Designing a nanobody against the lectin PA-IIL

The target is fucose-binding lectin II (PA-IIL), a bacterial sugar-binding protein. The site is a stretch of neighbouring strands, rich in threonine and serine, together with the loops at their edge. All structures and binding effects described here come from computational prediction, and none has been measured in a laboratory.

Target sequence: MAKQGVFTLPANISFGVTAYANSQYTETLTVLVDGVSKGTFSGTGANEVSLGHKVFNSGKGAIQVTVSAHGSASDLVSTQVVLGGKANFALLASEDGGDGDYNDCVAILNWAIG

Starting nanobody: QVQLQESGGGLVQAGGSLRLSCAASGSILFINIMGWYRQAPGKQRELVAHSDDDGNTNYADSVKGRFTISRDNAKNTVYLQMNSLKPEDTAVYYCNAQAILYTYELKAYWGQGTQVTVSS

This is the structural model for those sequences.
């Protein structure tokens, strides 16, 4: 099974991360670059509550995103796409319960920035 | 494998204080989140407090202003300072840690729990 929440980006570029929550529990999304945590997004709410937007440098290009809620590591689904041969996105959703709607924390990564 | 060891529970009079400690050991790249949950008889386990690796903390409303969470990342240890204790704080307190392993997997671990009993 392909590993979820793992993305390969070009080295030494800026990329954006935007995250949202749909959960009664506090969602914590963590961005790792080259195995090092570079920041977190956290919050709770029912209707696509914004957890904010941050910009990161891709380092050597090994990007991992994790999500935790209510004392558990959330199950992730993710993909990486290129639109029009130019616009890069990495998409991620998570499930922290059993209902299977995968909306508890949602994130979009995009590059290039600037 | 990761193990969590709690300490510091016990019997205390209402208005008193306790300090819980929990140390994580094992092959851990880093601890993403550490914190405390509690479960009283007949109740669901509930969050008490947690702290992420970016320094953000989250507390249950029922303990805000009375409990303080802190971490010592060099020792992979989390503490819970519990002040102004009330009988309703009586519960088993469980340490929880979410750790990134050297395989880069995120996994959750739980301690065996420590009893806190607050008498009037």
């Amino acid at each position: 099974m392909a590993k979820q929440g793992v993305f390969t980006l070009p080295a030494n570029i800026s990329f954006g991360v935007t995250a949202y929550a749909n959960s009664q529990y506090t969602e914590t999304l963590t961005v790792l670059v080259d195995g090092v945590s570079k920041g977190t997004f956290s919050g709770t709410g029912a209707n696509e509550v914004s957890l904010g937007h941050k910009v990161f440098n891709s380092g050597k290009g090994a990007i991992q995103v994790t999500v935790s809620a209510h004392g558990s590591a959330s199950d992730l689904v993710s993909t990486q796409v290129v639109l029009g041969g130019k616009a890069n996105f990495a998409l991620l959703a998570s499930e922290d319960g059993g209902d299977g709607d995968y909306n508890d924390c949602v994130a979009i990564l995009n590059w290039a920035i600037g | 494998q990761v193990q969590l060891q709690e300490s510091g529970g016990g019997l205390v009079q209402a208005g008193g204080s306790l300090r819980l400690s929990c140390a994580a050991s094992g092959s851990i790249l880093f601890i993403n989140i550490m914190g405390w949950y509690r479960q009283a008889p007949g109740k669901q386990r509930e969050l008490v407090a947690h702290s992420d690796d970016d320094g953000n903390t989250n507390y249950a409303d029922s303990v805000k202003g009375r409990f303080t969470i802190s971490r010592d990342n060099a020792k992979n240890t989390v503490y819970l300072q519990m002040n102004s204790l009330k009988p309703e704080d009586t519960a088993v307190y469980y340490c929880n840690a979410q750790a990134i392993l050297y395989t880069y997997e995120l996994k959750a671990y739980w301690g065996q729990g420590t009893q806190v009993t607050v008498s009037s």

Residues are numbered sequentially along each chain, without an antibody numbering scheme. In the starting design, CDR1 lies over the target's Thr28, Thr30 and Leu32, while CDR2 gathers around its Thr40. CDR3 and the framework residues Tyr37 and Trp110 meet the target loop from His70 to Ala73. Every mutation is in the nanobody, and each mutant is built on and compared with the working design, the best so far.

The first mutant changes leucine 29 to lysine, aspartate 53 to glutamate, aspartate 54 to phenylalanine and alanine 108 to tyrosine. Predicted affinity decreases sharply. The binder's Asp54 hydrogen-bonds to the target's Thr40 and forms a salt bridge with its Lys54, neither of which a phenyl ring can do. Lengthening Asp53 may also disturb its bond to the target's Ser37. The mutant has no reliable modelled placement, so these explanations are inferences from the old contacts.

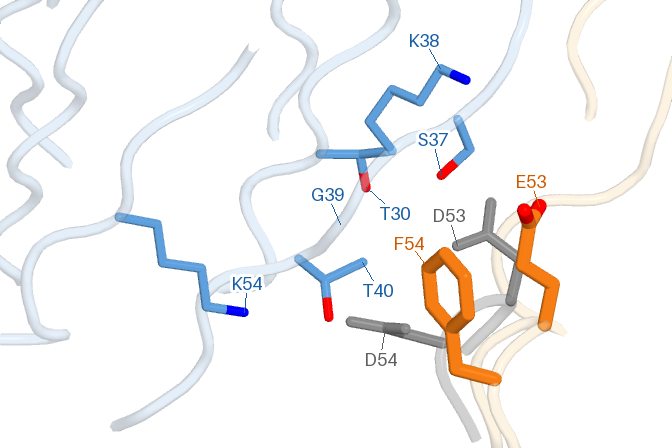
Aspartate 54 to phenylalanine and aspartate 53 to glutamate, overlaid on the earlier pose, with old side chains gray, new ones orange and target residues, including Ser37, Thr40 and Lys54, blue. Only one of the repeated predictions is pictured each time, with dashes for its possible hydrogen bonds; some don't hold up in repeat predictions, and the text doesn't count them.

Changing aspartate 52 to glutamate, aspartate 54 to serine and asparagine 56 to glycine is predicted to be damaging. All three original CDR2 residues hydrogen-bond to the target's Thr40. The new geometry is uncertain, but lengthening one partner, shortening another and removing the third plausibly breaks up this cluster.

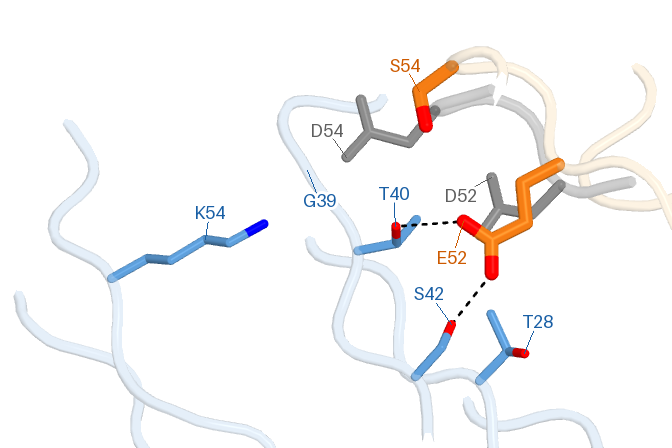
Aspartate 52 to glutamate and aspartate 54 to serine, near the target's Gly39, Thr40 and Lys54.

With asparagine 32 to aspartate, aspartate 53 to serine, asparagine 58 to aspartate and glutamine 98 to alanine, the nanobody is expected to be a much weaker binder. The original residues hydrogen-bond to the target's Thr30, Ser37, Thr26 and Ser68, respectively. Alanine loses the polar group, and aspartate cannot donate a hydrogen bond as asparagine does. No convincing complex emerges to show which change matters.

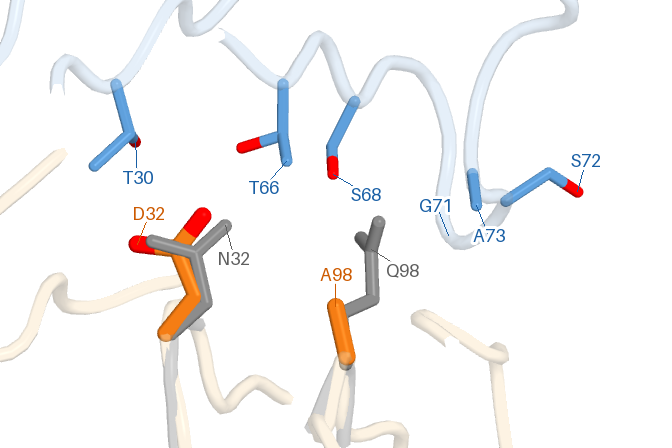
Glutamine 98 to alanine and asparagine 32 to aspartate, overlaid on the earlier pose near the target's Thr30, Ser68 and Gly71.

Isoleucine 33 to phenylalanine, asparagine 96 to tyrosine and leucine 106 to isoleucine together are predicted to bind far worse. The binder's Ile33 rests against the target's Thr28, its Asn96 bonds to the backbone of the target's Gly71, and its Leu106 covers the target's Thr66 and Ala73. Aromatic rings may crowd these close contacts, though the mutant's placement is unresolved.

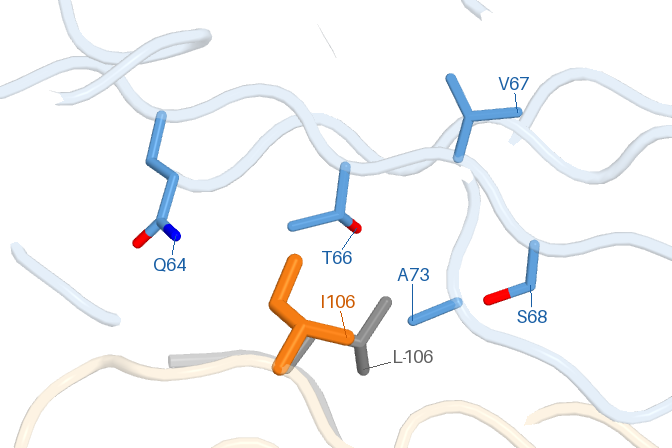
Leucine 106 to isoleucine, overlaid on the earlier pose beside the target's Thr66 and Ala73.

Another mutant takes asparagine 32, aspartate 53 and glutamine 98 each to threonine, and leucine 106 to isoleucine. Predicted affinity again decreases steeply, and no dependable pose is found. Threonine can form hydrogen bonds, but its short, branched side chain may not reach the target's Thr30, Ser37 and Ser68 as the originals do.

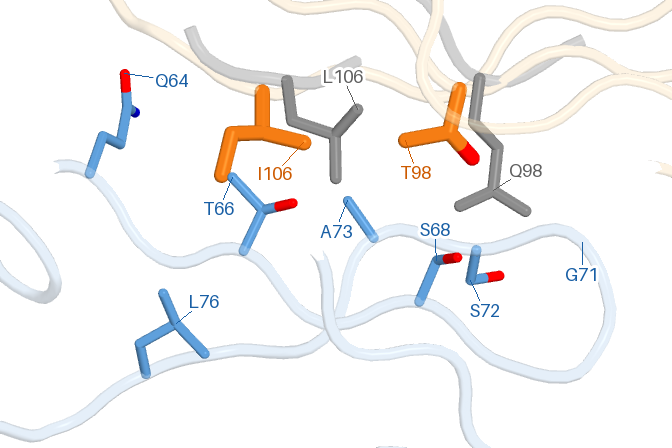
Glutamine 98 to threonine and leucine 106 to isoleucine, near the target's Thr66, Ser68 and Ala73.

Combining asparagine 32 to serine, aspartate 54 to phenylalanine and leucine 106 to valine is predicted to be highly damaging. The new contacts cannot be trusted, but the mutations remove the carboxylate that meets the target's Thr40 and Lys54, and shorten the side chains facing its Thr30 and Thr66.

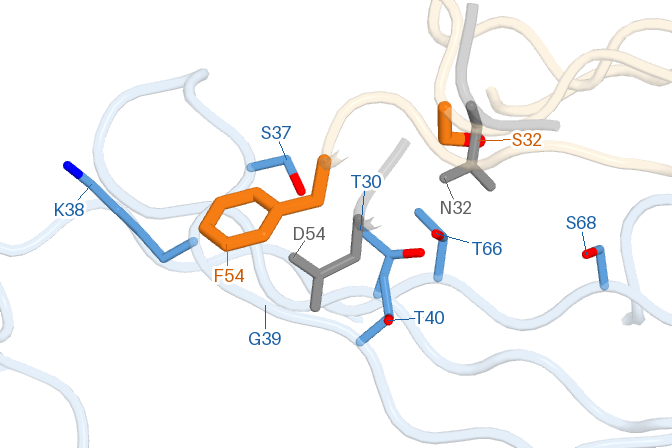
Aspartate 54 to phenylalanine and asparagine 32 to serine, near the target's Thr30 and Thr40.

Asparagine 32 to serine, isoleucine 33 to valine, glutamine 98 to glutamate and isoleucine 100 to glycine give what is expected to be a far weaker binder. Smaller residues probably cover less of the target's Thr28, Thr30 and Thr66, while glutamate brings a charge toward its uncharged Ser68 and Gly71. Without a credible pose, both ideas remain tentative.

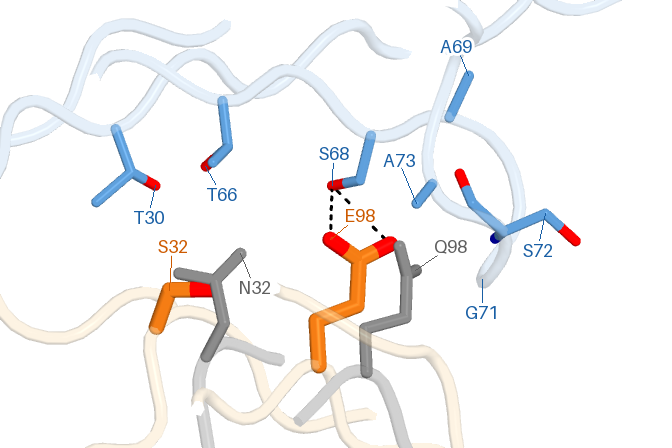
Glutamine 98 to glutamate and asparagine 32 to serine, near the target's Thr30, Ser68 and Gly71.

The next mutant, asparagine 56 to valine, glutamine 98 to valine and tyrosine 104 to glycine, is predicted to bind better. Val56 gives up the hydrogen bond to the target's Thr40 and only grazes it. Val98 loses the bond to the target's Ser68 but still lies against its Gly71. Gly104 no longer leans on the target's Gly35, yet keeps a backbone bond to its Gln64. These losses do not explain the gain, although they suggest that some polar contacts are dispensable. This mutant becomes the working design.

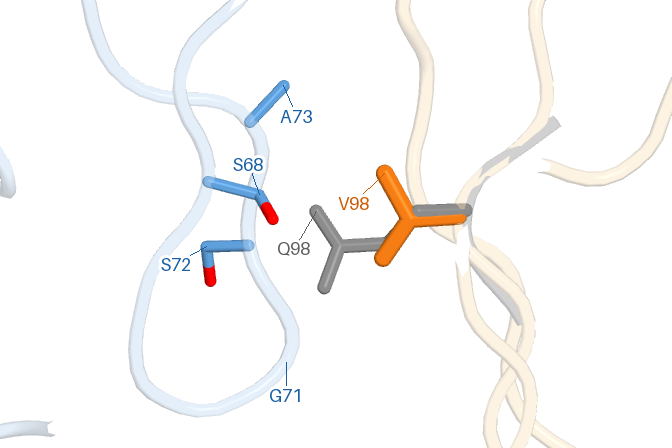
Glutamine 98 to valine, beside the target's Ser68, Gly71, Ser72 and Ala73.

When aspartate 53 to serine, threonine 103 to alanine and glutamate 105 to lysine are added, predicted affinity decreases. Ser53 only brushes the target's Ser37, where aspartate makes a hydrogen bond. Position 103 stays marginal, and position 105 has no lasting contact. Elsewhere, the binder's Asn32 gains a bond to the target's Thr66 and its Val98 reaches the target's Ala73, so the contacts offer only a mixed explanation.

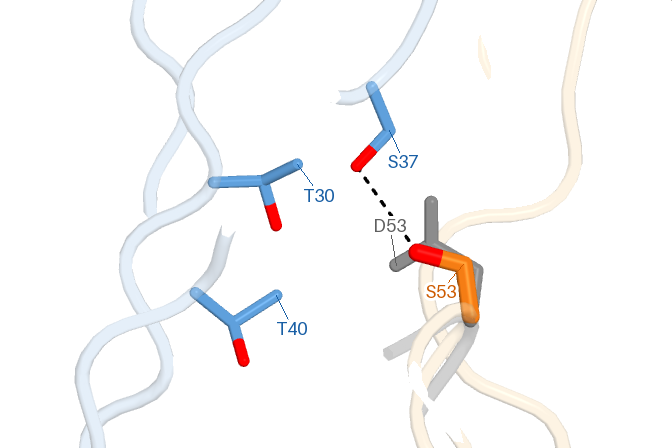
Aspartate 53 to serine, near the target's Thr30, Ser37 and Thr40.

Asparagine 32 to histidine, with aspartate 53 to serine and glutamate 105 to lysine, is expected to give a stronger binder. Asn32 bonds to the target's Thr30, whereas His32 bonds to its Thr30, Thr66 and Ser68 and to the backbone of Thr28 and Ser68, and also packs against its Leu29 and Val67. The imidazole ring offers a donor, an acceptor and a flat face, which suits these hydroxyl-rich strands. Ser53 holds the bond to the target's Ser37 this time, although the binder's Gly104 loses its bond to Gln64. The previous mutant shares the changes at 53 and 105, making histidine the likely cause, though the two also differ at 103. All three mutations are carried forward.

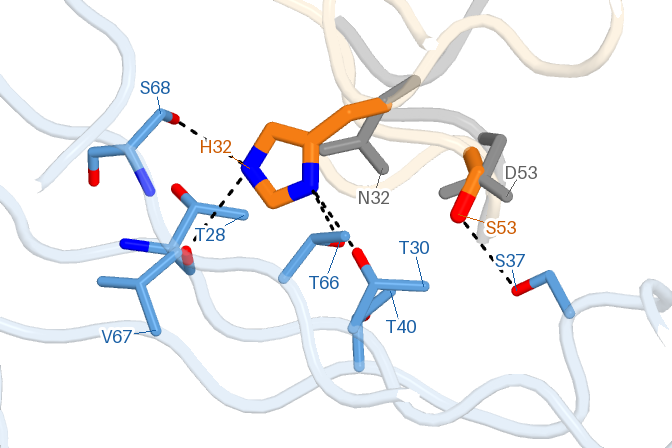
Asparagine 32 to histidine and aspartate 53 to serine, among the target's Thr28, Thr30, Ser37, Thr66 and Ser68.

Histidine 32 to aspartate, isoleucine 33 to threonine, valine 56 to glycine and glycine 104 to tyrosine are together predicted to be very damaging. No firm placement results. Aspartate lacks the ring that spans the target's strands, and threonine offers less nonpolar surface to its Thr28. Those losses seem likelier causes than the changes at 56 and 104, which hardly reach the target.

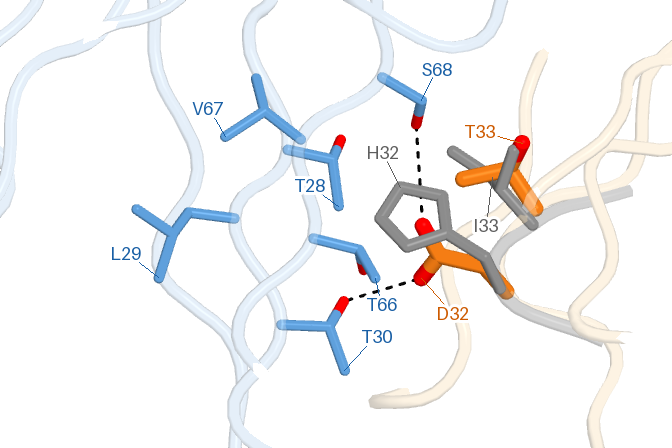
Histidine 32 to aspartate and isoleucine 33 to threonine, near the target's Thr28, Thr30, Thr66 and Ser68.

A mutant with phenylalanine 30 to leucine, aspartate 52 to glutamate, aspartate 54 to isoleucine and glycine 104 to serine is predicted to bind much worse. The binder's Phe30 covers the target's Thr30, Leu32 and Ser37, and leucine would probably cover less. Both aspartates that bond to the target's Thr40 are also replaced, though the pose is too uncertain to apportion the loss.

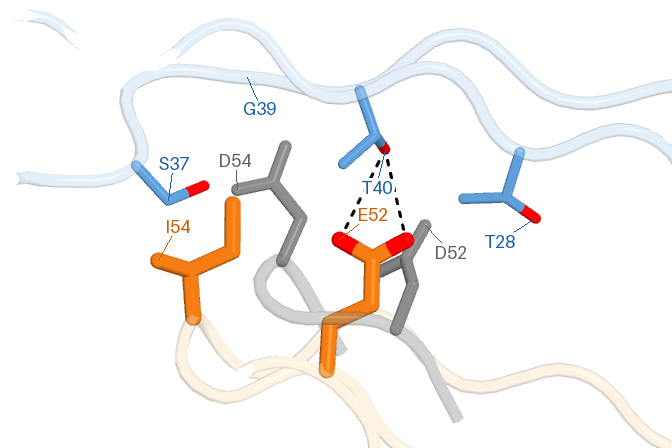
Aspartate 54 to isoleucine and aspartate 52 to glutamate, near the target's Thr28, Gly39 and Thr40.

With phenylalanine 30 to methionine, valine 98 to glycine, isoleucine 100 to alanine and leucine 106 to isoleucine, predicted affinity decreases greatly. The three original CDR3 residues form a nonpolar layer over the target's Thr66, Ser68, Gly71 and Ala73. Thinning that layer while removing the CDR1 phenyl ring may leave too little packing, but there is no trustworthy complex to confirm it.

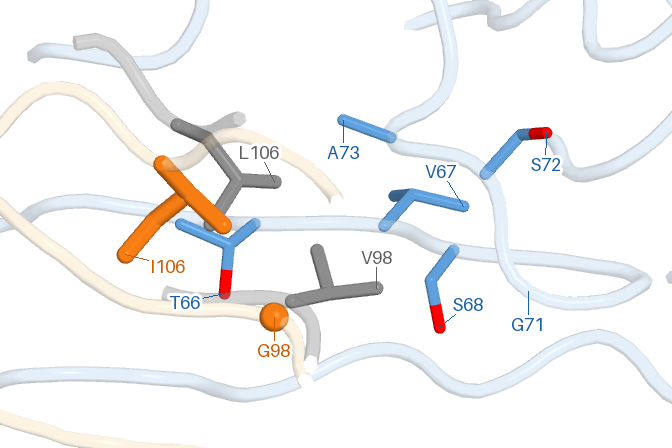
Leucine 106 to isoleucine and valine 98 to glycine, overlaid on the earlier pose near the target's Thr66, Gly71 and Ala73.

Leucine 29 to isoleucine, asparagine 58 to aspartate and threonine 103 to alanine are predicted to be tolerated, with essentially no change. Positions 29 and 103 make no persistent contact before or after, and Asp58 keeps the hydrogen bond to the target's Thr26, whose hydroxyl can pair with either an amide or a carboxylate. The working design stays as it is.

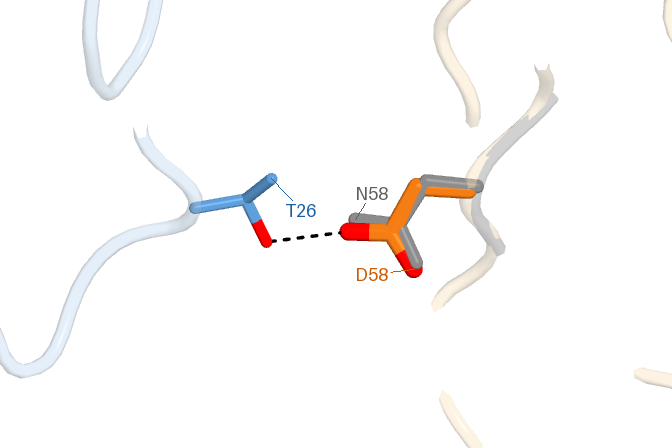
Asparagine 58 to aspartate, beside the target's Thr26.

Histidine 50 to threonine, asparagine 58 to aspartate, threonine 103 to alanine and lysine 107 to glutamate are predicted to be advantageous. The binder's His50 rests on the target's Thr26. Thr50 gives up that contact, while Asp58 now packs against Thr26 as well as bonding to it, perhaps because it has more room. Ala103 stays clear of the target, and position 107 still only skims its Ala73. Since the mutations at 58 and 103 also appear in the neutral mutant, the gain may involve 50 or 107, but neither is tested alone. All four join the working design.

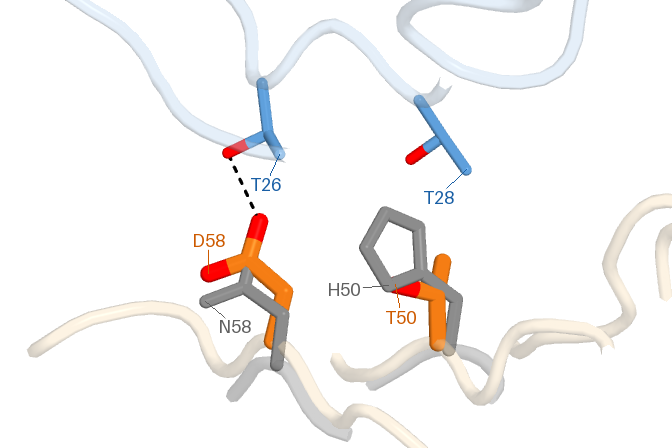
Asparagine 58 to aspartate and histidine 50 to threonine, near the target's Thr26 and Thr28.

Changing aspartate 58 to histidine, asparagine 96 to threonine and valine 98 to glutamate is expected to produce a much weaker binder. Histidine may fit poorly beside the target's Thr26, threonine may fall short of its Gly71 backbone, and glutamate puts a charge where valine packs against its Ser68, Gly71 and Ala73. The mutant settles into no reliable pose, and its mutations are dropped.

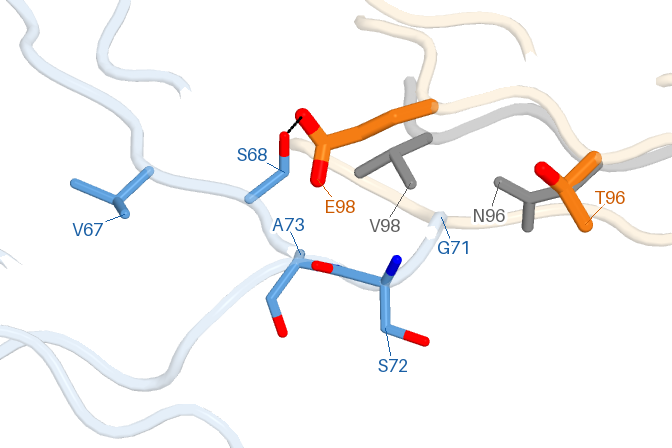
Valine 98 to glutamate and asparagine 96 to threonine, near the target's Ser68, Gly71 and Ala73.

The best design overall differs from the start by His32, Thr50, Ser53, Val56, Asp58, Val98, Ala103, Gly104, Lys105 and Glu107. It is predicted to bind far better than the starting nanobody, and its modelled interface is confident.

Final sequence: QVQLQESGGGLVQAGGSLRLSCAASGSILFIHIMGWYRQAPGKQRELVATSDSDGVTDYADSVKGRFTISRDNAKNTVYLQMNSLKPEDTAVYYCNAVAILYAGKLEAYWGQGTQVTVSS

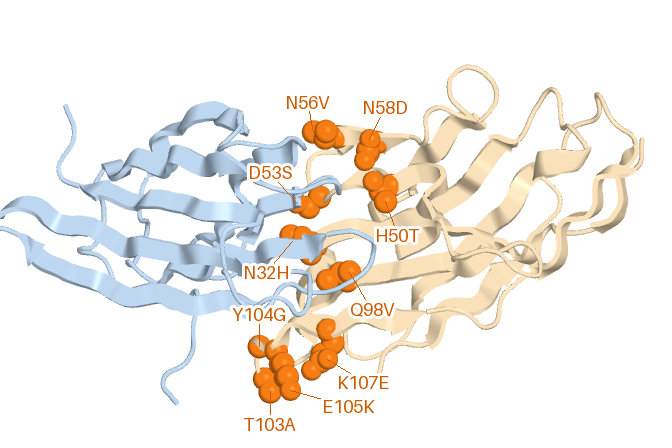
The final complex, with the target pale blue, the binder pale orange and side chains that differ from the start shown as orange spheres.

The predictions favor a binder that pairs compact polar groups with this target's hydroxyls and exposed backbone, and surrounds them with nonpolar packing. In CDR1, that means histidine at 32 to bridge the target's Thr28, Thr30, Thr66 and Ser68, flanked by Phe30 and Ile33. In CDR2, they favor aspartates at 52 and 54 for the target's Thr40, and short hydrogen-bonding residues at 53 and 58 for its Ser37 and Thr26. The binder's Tyr37 and Asn96 bond to the backbone of the target's Gly71, while its Val98, Leu106, Ala108 and Trp110 cover that loop and the adjoining strand.

The predictions disfavor mutants that lengthen Asp52, replace Asp54, Asn96 or Leu106, put aspartate, serine or threonine at 32, or strip or charge the side chain at 98. Each of these changes comes bundled with others, so they are cautions about combinations. Binder positions 103, 104 and 105 contribute little contact in the final design and appear to leave more freedom.